A tyrosine stands out among the lysines and leucines of a largely helical site on translation initiation factor 2 subunit alpha from Pyrococcus abyssi, the target of the nanobody examined here.

Target sequence: AREYPEEGEFVVATVKRIHNYGAFLELDEYPGKEAFMHISEVASTWVRNIRDYLKEGQKVVAKVIRVDPRKGHIDLSLRRVTQQQRKAKLQEFKRAQKAENLLKLAAEKLGKDFETAWREVWVPLEEEWGEVYAAFEDAAKDGIDVLKGHVPDEWLPVLKEIIDNYVEVPTVTIDAEFEITVPKPNGVEIIKEALIRARDRANKEKDVEVKFTYLGAPRYRIDITAPDYYKAEEVLESIAEEILRVIKEAGGEATLLRKEK

Starting nanobody: QVQLQESGGGLVQAGGSLRLSCAASDQVFRHFAMGWYRQAPGKEREFVATITSGGSTYYADSVKGRFTISRDNAKNTVYLQMNSLKPEDTAVYYCAAELSGYWFGSPDEYMHWGQGTQVTVSS

Here is the predicted structure of the unmutated complex.
Amino acid sequence: AREYPEEGEFVVATVKRIHNYGAFLELDEYPGKEAFMHISEVASTWVRNIRDYLKEGQKVVAKVIRVDPRKGHIDLSLRRVTQQQRKAKLQEFKRAQKAENLLKLAAEKLGKDFETAWREVWVPLEEEWGEVYAAFEDAAKDGIDVLKGHVPDEWLPVLKEIIDNYVEVPTVTIDAEFEITVPKPNGVEIIKEALIRARDRANKEKDVEVKFTYLGAPRYRIDITAPDYYKAEEVLESIAEEILRVIKEAGGEATLLRKEK
Amino acid sequence: QVQLQESGGGLVQAGGSLRLSCAASDQVFRHFAMGWYRQAPGKEREFVATITSGGSTYYADSVKGRFTISRDNAKNTVYLQMNSLKPEDTAVYYCAAELSGYWFGSPDEYMHWGQGTQVTVSS
């Protein structure tokens, strides 16, 4: 890892000391490095009292605006970080910490020091996936073989065990509506049975969840959770085909109402 | 799989105290951020307290000063000491874990949950 951050980089930092003119922070991602945030960089509004904005021990996402490695000076800005940039950096930081913790466990189980795990696993996966945790998610979703060829084979069994235990399969959810009518005395029961049957069949698939919600005649909402949008749409089409067939055979009418993208 | 088991709930009079425990089944416990949430019947689950892997603590305003979260990494256990209990504190209390070890104030940060333990505070 680099000794110093780059200018323009977003970092997680911890407030250590607060003065009238600014604050000194430790860089959580660069051990031993201290940075300075001038009071003018604390907020986009005029700051009368810096302690209204910063508290010792507080962790913040800040933008690196200047690095002088010769003097060891690093300048940070909080006001130049949007909420979207803050959210993205926190997600990235937490995902990196999760991956590091899991890799430490894998190294311990395999009897290897962390430096070896970093060189043999972290670096190749970061290079290929851009983010090690993303590689772990792909392995959770599609199986450990996605990592084959990228890390030495000896790591695969221990990584499989750890990923299976700690990494959730990422999912997406889509929704749609059906308009369903069955002009018979027992029409509601016919509709209910058709929805339950389609739901239960779809829910047999790994990592797929289907839920129906009655919205008031003739409308029914379907929510589909699946590993990706392609799979979610495939499940929706399969369910729609079954519902339309069953309802038409019962003498009713069913229409799938899709939301525009 | 990470398994979390809460204990220490029960019935207590208003003004009383209880100590909740949450034992983790896993040797990587020292890396977790641990939290407590609660849910009263018919209400949404709400944040109570968090302790990071580094030991920093955070509390909901409604419990600050009355509740103390702590951890014992040697025993893979997090505790919630609840003092000056009020009838409003009645709920099922859930232990939660986040593997990064950090917490930045978002209610969506926790990934692993326990089964819950009932706390009832009578008038």

All structures and binding outcomes here are computer predictions based on a model's assessment of the interface, not measurements. Residues are numbered sequentially along each chain, not by an antibody scheme.

That tyrosine, target Tyr166, initially meets binder Val2, Asp26 and Val28. The binder's CDR1 loop also reaches target Asn101 and Leu105, while CDR3 lies across target Phe93, Lys94 and Lys98. Each variant changes the binder and is compared with the parent, the best design so far.

What does Met111Phe do in CDR3?

Prediction: The change is expected to be neutral, and the parent stays. Methionine rests against target Glu168, whereas phenylalanine only grazes that residue and Lys98. Binder Phe32 gains contact with target Tyr166, but the salt bridge from binder Glu98 to target Lys98 is lost, so gains and losses may cancel.

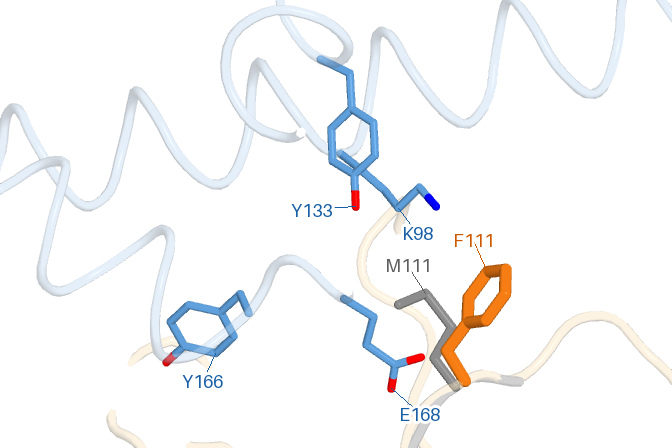
Met111Phe, with the old side chain gray, the new one orange, and target Lys98, Tyr133, Tyr166 and Glu168 blue. Each close-up shows one of several predicted models, with close polar atoms joined by dashes; the text counts only contacts that most of the models share.

How does a larger ring fare, with Met111Trp?

Prediction: This too is predicted to be neutral and is not kept. Tryptophan gives up the contact with target Glu168 and merely brushes target Lys94, which loses its salt bridge to binder Glu109. The extra bulk apparently finds little to rest on.

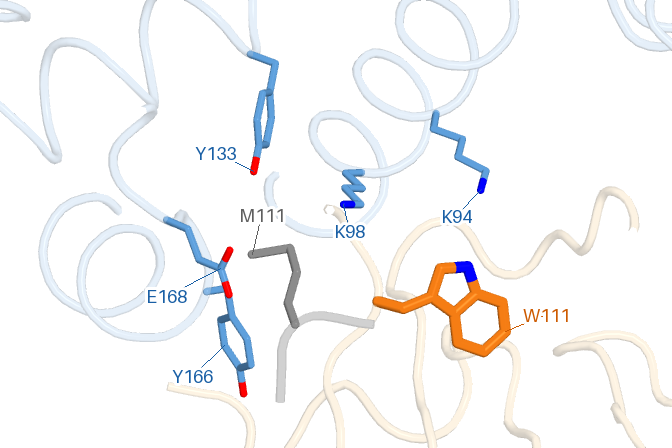
Met111Trp beside target Lys94, Lys98, Tyr166 and Glu168.

What about Met111Tyr?

Prediction: Tyrosine is predicted to be beneficial, and this variant becomes the parent. Methionine's contact with target Glu168 goes, tyrosine holds no consistent contact in this model, and binder Glu98 loses its salt bridge to target Lys98. The comparison with phenylalanine suggests a role for the hydroxyl, but these contacts do not explain the gain.

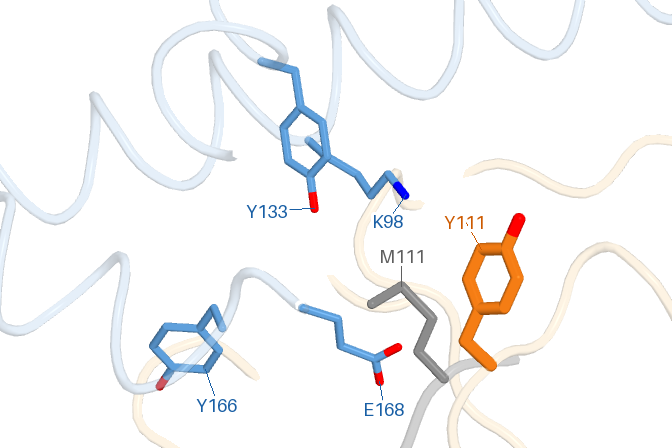
Met111Tyr with target Lys98, Tyr133, Tyr166 and Glu168.

What follows from Tyr102Leu, also in CDR3?

Prediction: The computed effect is deleterious, so tyrosine stays. Its ring lies against target Lys59, Phe93 and Gln97, while leucine keeps the first two and misses Gln97. A broad, flat side chain probably spans this patch better than a shorter, branched one.

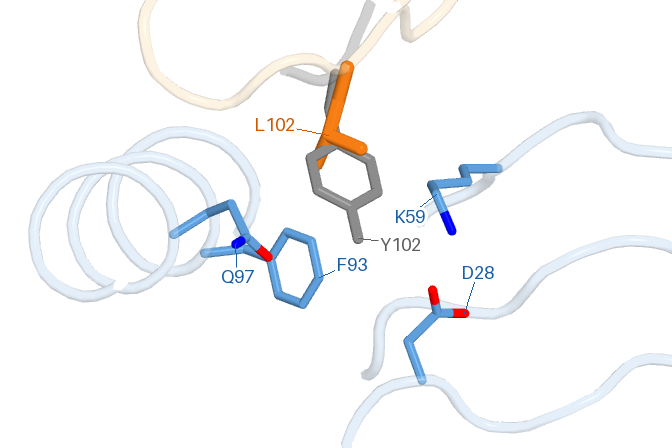
Tyr102Leu near target Lys59, Phe93 and Gln97.

How does the same loop respond to Ser100Lys?

Prediction: The change is predicted to be strongly deleterious and is dropped. The small serine sits against target Lys94, but with lysine the binder cannot be placed reliably. A long, positive side chain may crowd this spot or be repelled by the target's lysines, though no dependable contacts are available to show it.

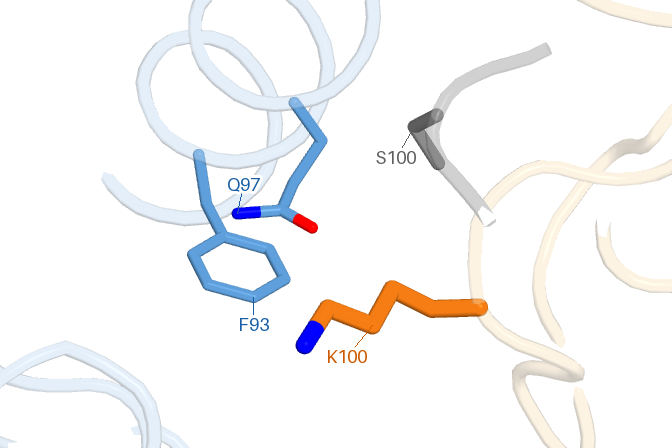
Ser100Lys with target Phe93 and Gln97, the old binder overlaid on the new pose.

Over in CDR1, what does His31Arg do?

Prediction: Arginine is modelled as neutral, leaving the parent in place. It keeps histidine's contact with target Asn101, reaches Lys104 and forms a salt bridge with Glu108. It also brings its positive charge close to that of target Lys104, which may offset the attraction.

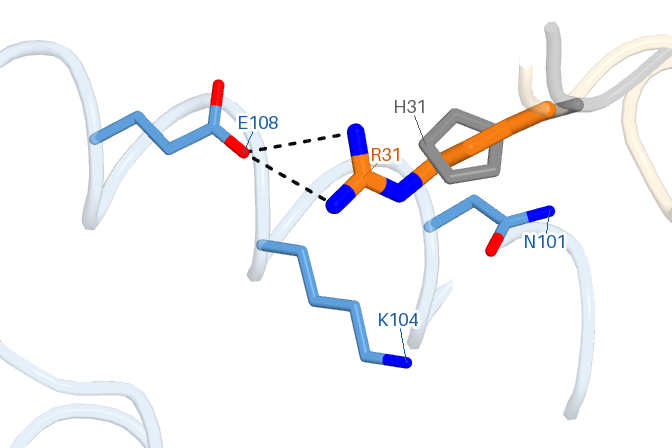
His31Arg alongside target Asn101, Lys104 and Glu108.

What happens with Val28Asn, nearby in CDR1?

Prediction: A strongly deleterious effect is predicted, and valine is retained. Valine nestles against target Leu105 and Tyr166, whereas the asparagine variant has no trustworthy bound arrangement. The two side chains are similar in size, so the likely problem is a polar amide facing a hydrophobic surface.

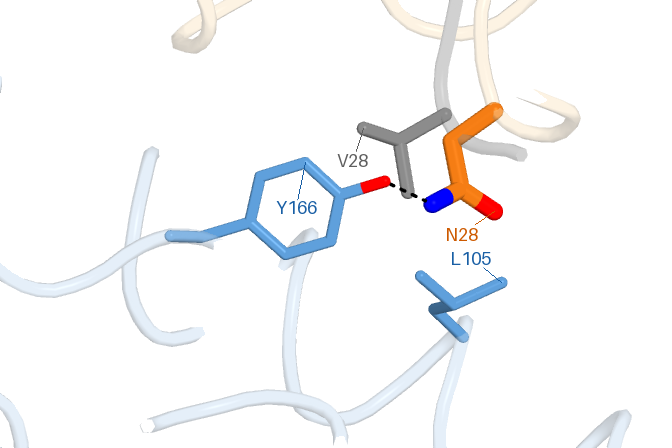
Val28Asn with target Leu105 and Tyr166.

How does His31Phe compare with the parent?

Prediction: It is predicted to be strongly beneficial and is carried forward. Where histidine touches target Asn101, phenylalanine lies against both Asn101 and Lys104, although binder Val28 loses contact with target Leu105. A lysine has a hydrocarbon stem beneath its charged tip, and an uncharged ring can plausibly use that surface without the repulsion arginine meets.

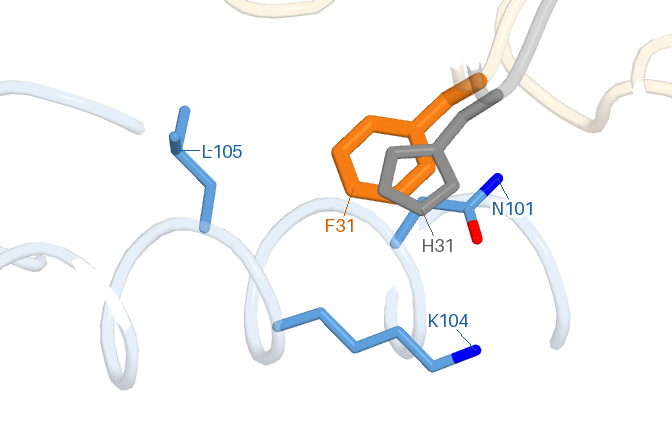
His31Phe beside target Asn101, Lys104 and Leu105.

What does another CDR1 ring bring, in Gln27Tyr?

Prediction: This one is expected to be deleterious, so glutamine remains. Glutamine rests on target Leu105 and hydrogen bonds to Lys109, while tyrosine makes only a backbone hydrogen bond with target Tyr166. Binder Gln1 and Val2 also lose contacts with target Asn165 and Tyr166. The flexible amide seems to fit this position better than the ring.

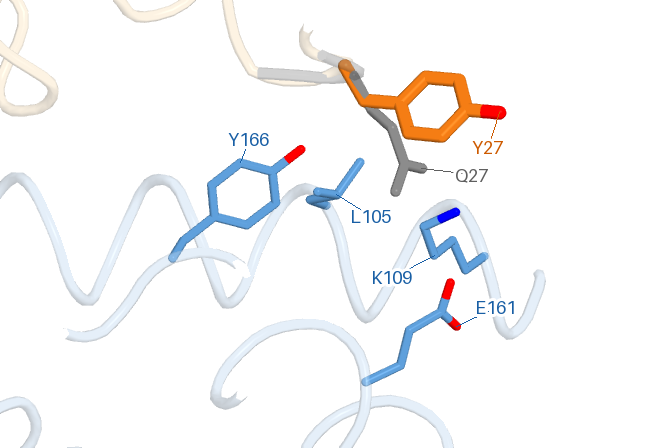
Gln27Tyr near target Leu105, Lys109 and Tyr166.

What comes of changing both loops, with Arg30Lys+Leu99Asn?

Prediction: Together they are predicted to be strongly deleterious, and neither is kept. Lysine preserves arginine's salt bridge to target Glu108. Leucine, however, lies against target Lys98 and Leu102 and makes a backbone hydrogen bond with Asn101, whereas asparagine only skims Asn101. Lost packing at binder position 99 is the likelier cause, but neither change is tested alone.

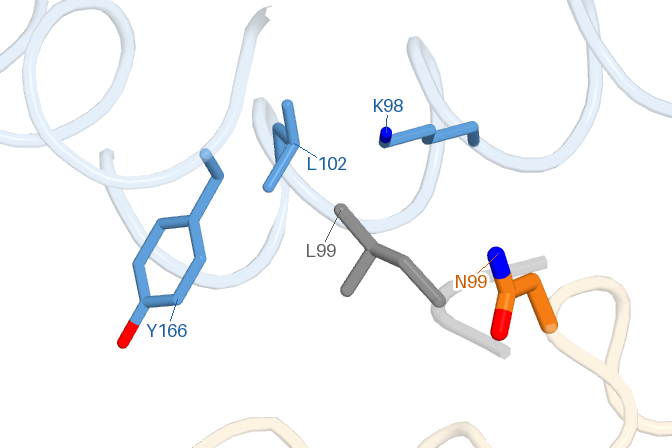
The Leu99Asn change with target Lys98, Leu102 and Tyr166.

How does CDR3 take Glu98Asp+Leu99Glu?

Prediction: The pair is computed to be neutral and is set aside. Binder Glu98 hardly reaches target Lys98, while the shorter aspartate forms a salt bridge with target Lys94, which loses its bridge to binder Glu109. Glutamate at binder position 99 keeps leucine's contacts with target Lys98 and Asn101 and trades Leu102 for a salt bridge to Lys98. Charge pairing may compensate for the lost hydrophobic contact.

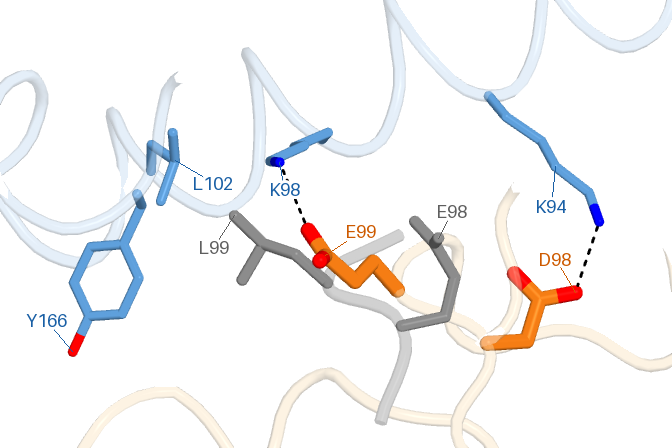
Glu98Asp+Leu99Glu among target Lys94, Lys98, Leu102 and Tyr166.

What if the CDR3 pair is Glu98Asp+His112Tyr?

Prediction: This combination is predicted to be slightly beneficial and becomes the parent. Aspartate again replaces a glancing contact with target Lys98 by a salt bridge to Lys94, and binder Tyr102 gains a backbone hydrogen bond with that same lysine. Binder position 112 stays peripheral, brushing target Glu168 before and Tyr166 after. Closer engagement of target Lys94 may explain the small gain, but neither change can be credited separately.

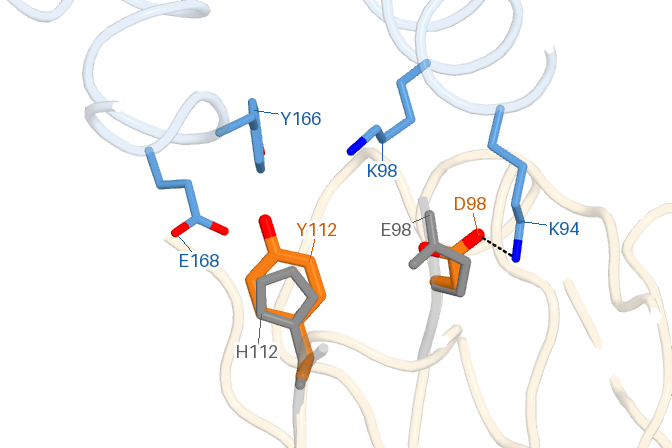
Glu98Asp+His112Tyr with target Lys94, Lys98, Tyr166 and Glu168.

What do opposite charges do in CDR3, with Ser100Glu+Tyr102Arg?

Prediction: They are expected to be strongly deleterious, and the parent stands. In the parent, both binder residues contact target Lys94, and the tyrosine also covers Lys59, Phe93 and Gln97. The variant's placement is too uncertain to read contacts from. Glutamate may be too large, or arginine may be repelled by target Lys59, and the two effects cannot be separated.

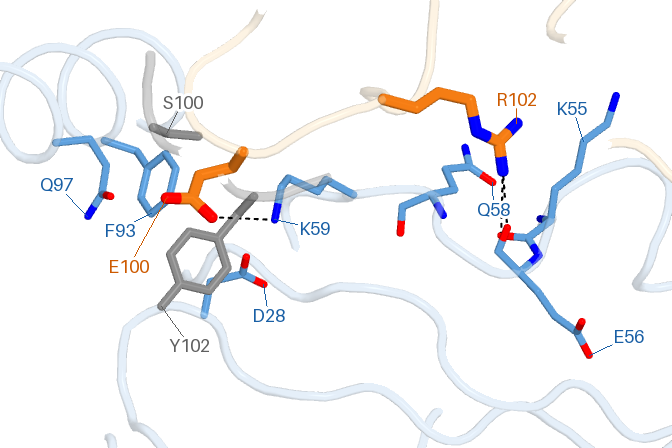
Ser100Glu+Tyr102Arg near target Lys59, Phe93 and Gln97, the old binder overlaid on the new pose.

What is the effect of Leu99Met in CDR3?

Prediction: Methionine is predicted to be neutral, so leucine stays. It preserves the packing against target Lys98 and Leu102 and the backbone hydrogen bond with Asn101, and it also reaches Tyr166. Both hydrophobic side chains appear to do the same job, and the added contact brings no evident advantage.

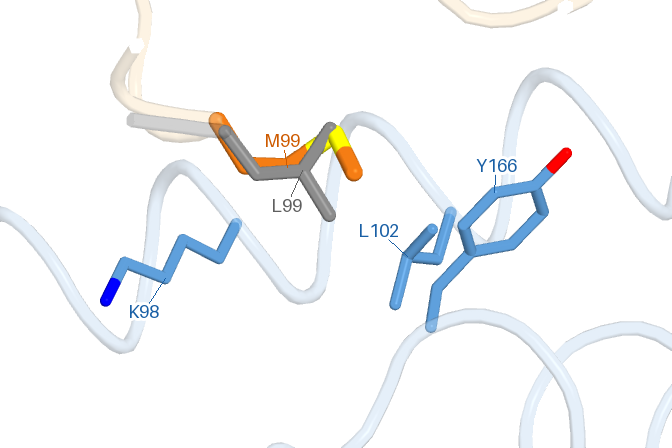
Leu99Met beside target Lys98, Leu102 and Tyr166.

The best design overall carries His31Phe+Glu98Asp+Met111Tyr+His112Tyr. Relative to the start, this set is predicted to be strongly beneficial, and its interface is modelled with confidence.

Final nanobody: QVQLQESGGGLVQAGGSLRLSCAASDQVFRFFAMGWYRQAPGKEREFVATITSGGSTYYADSVKGRFTISRDNAKNTVYLQMNSLKPEDTAVYYCAADLSGYWFGSPDEYYYWGQGTQVTVSS

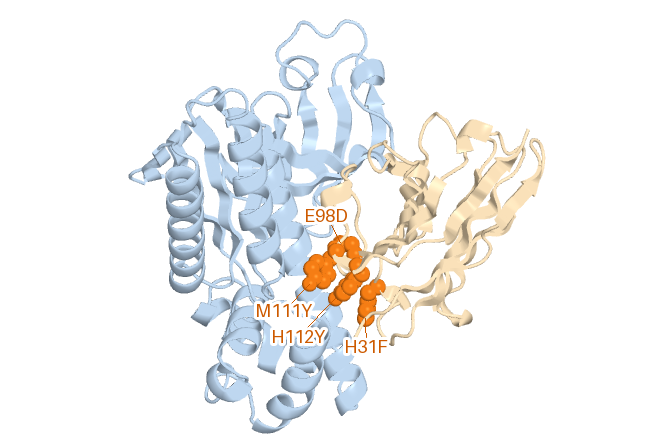
The whole final complex, with the target pale blue, the binder pale orange and the side chains that differ from the start as orange spheres.

In CDR1, the predictions favor hydrophobic contacts flanked by polar ones. Binder Phe31 lies against target Asn101 and Lys104 and gives the largest single gain, while binder Val28 joins Val2 and Asp26 around target Tyr166. Binder Gln27 supplies hydrogen bonds to target Lys109 and Tyr166, and binder Arg30 pairs with target Glu108.

In CDR3, they favor a side chain at position 99 that can lie along target Lys98, such as leucine or methionine, and a small serine at 100. Binder Tyr102 and Phe104 cover the patch around target Lys59 and Phe93, although Phe104 is never varied. The acidic binder residues Asp98 and Glu109 pair with target Lys94. Tyrosine is preferred at binder position 111, where the final model shows it touching and hydrogen bonding to target Glu168.

The predictions argue against asparagine at binder position 28, tyrosine at 27, lysine at 100 and leucine at 102. On the less direct evidence of paired changes, they also disfavor asparagine at 99, glutamate at 100 and arginine at 102. On this lysine-rich surface, a new salt bridge does not guarantee better predicted binding, and the favored designs keep close hydrophobic and aromatic packing alongside their charge pairs.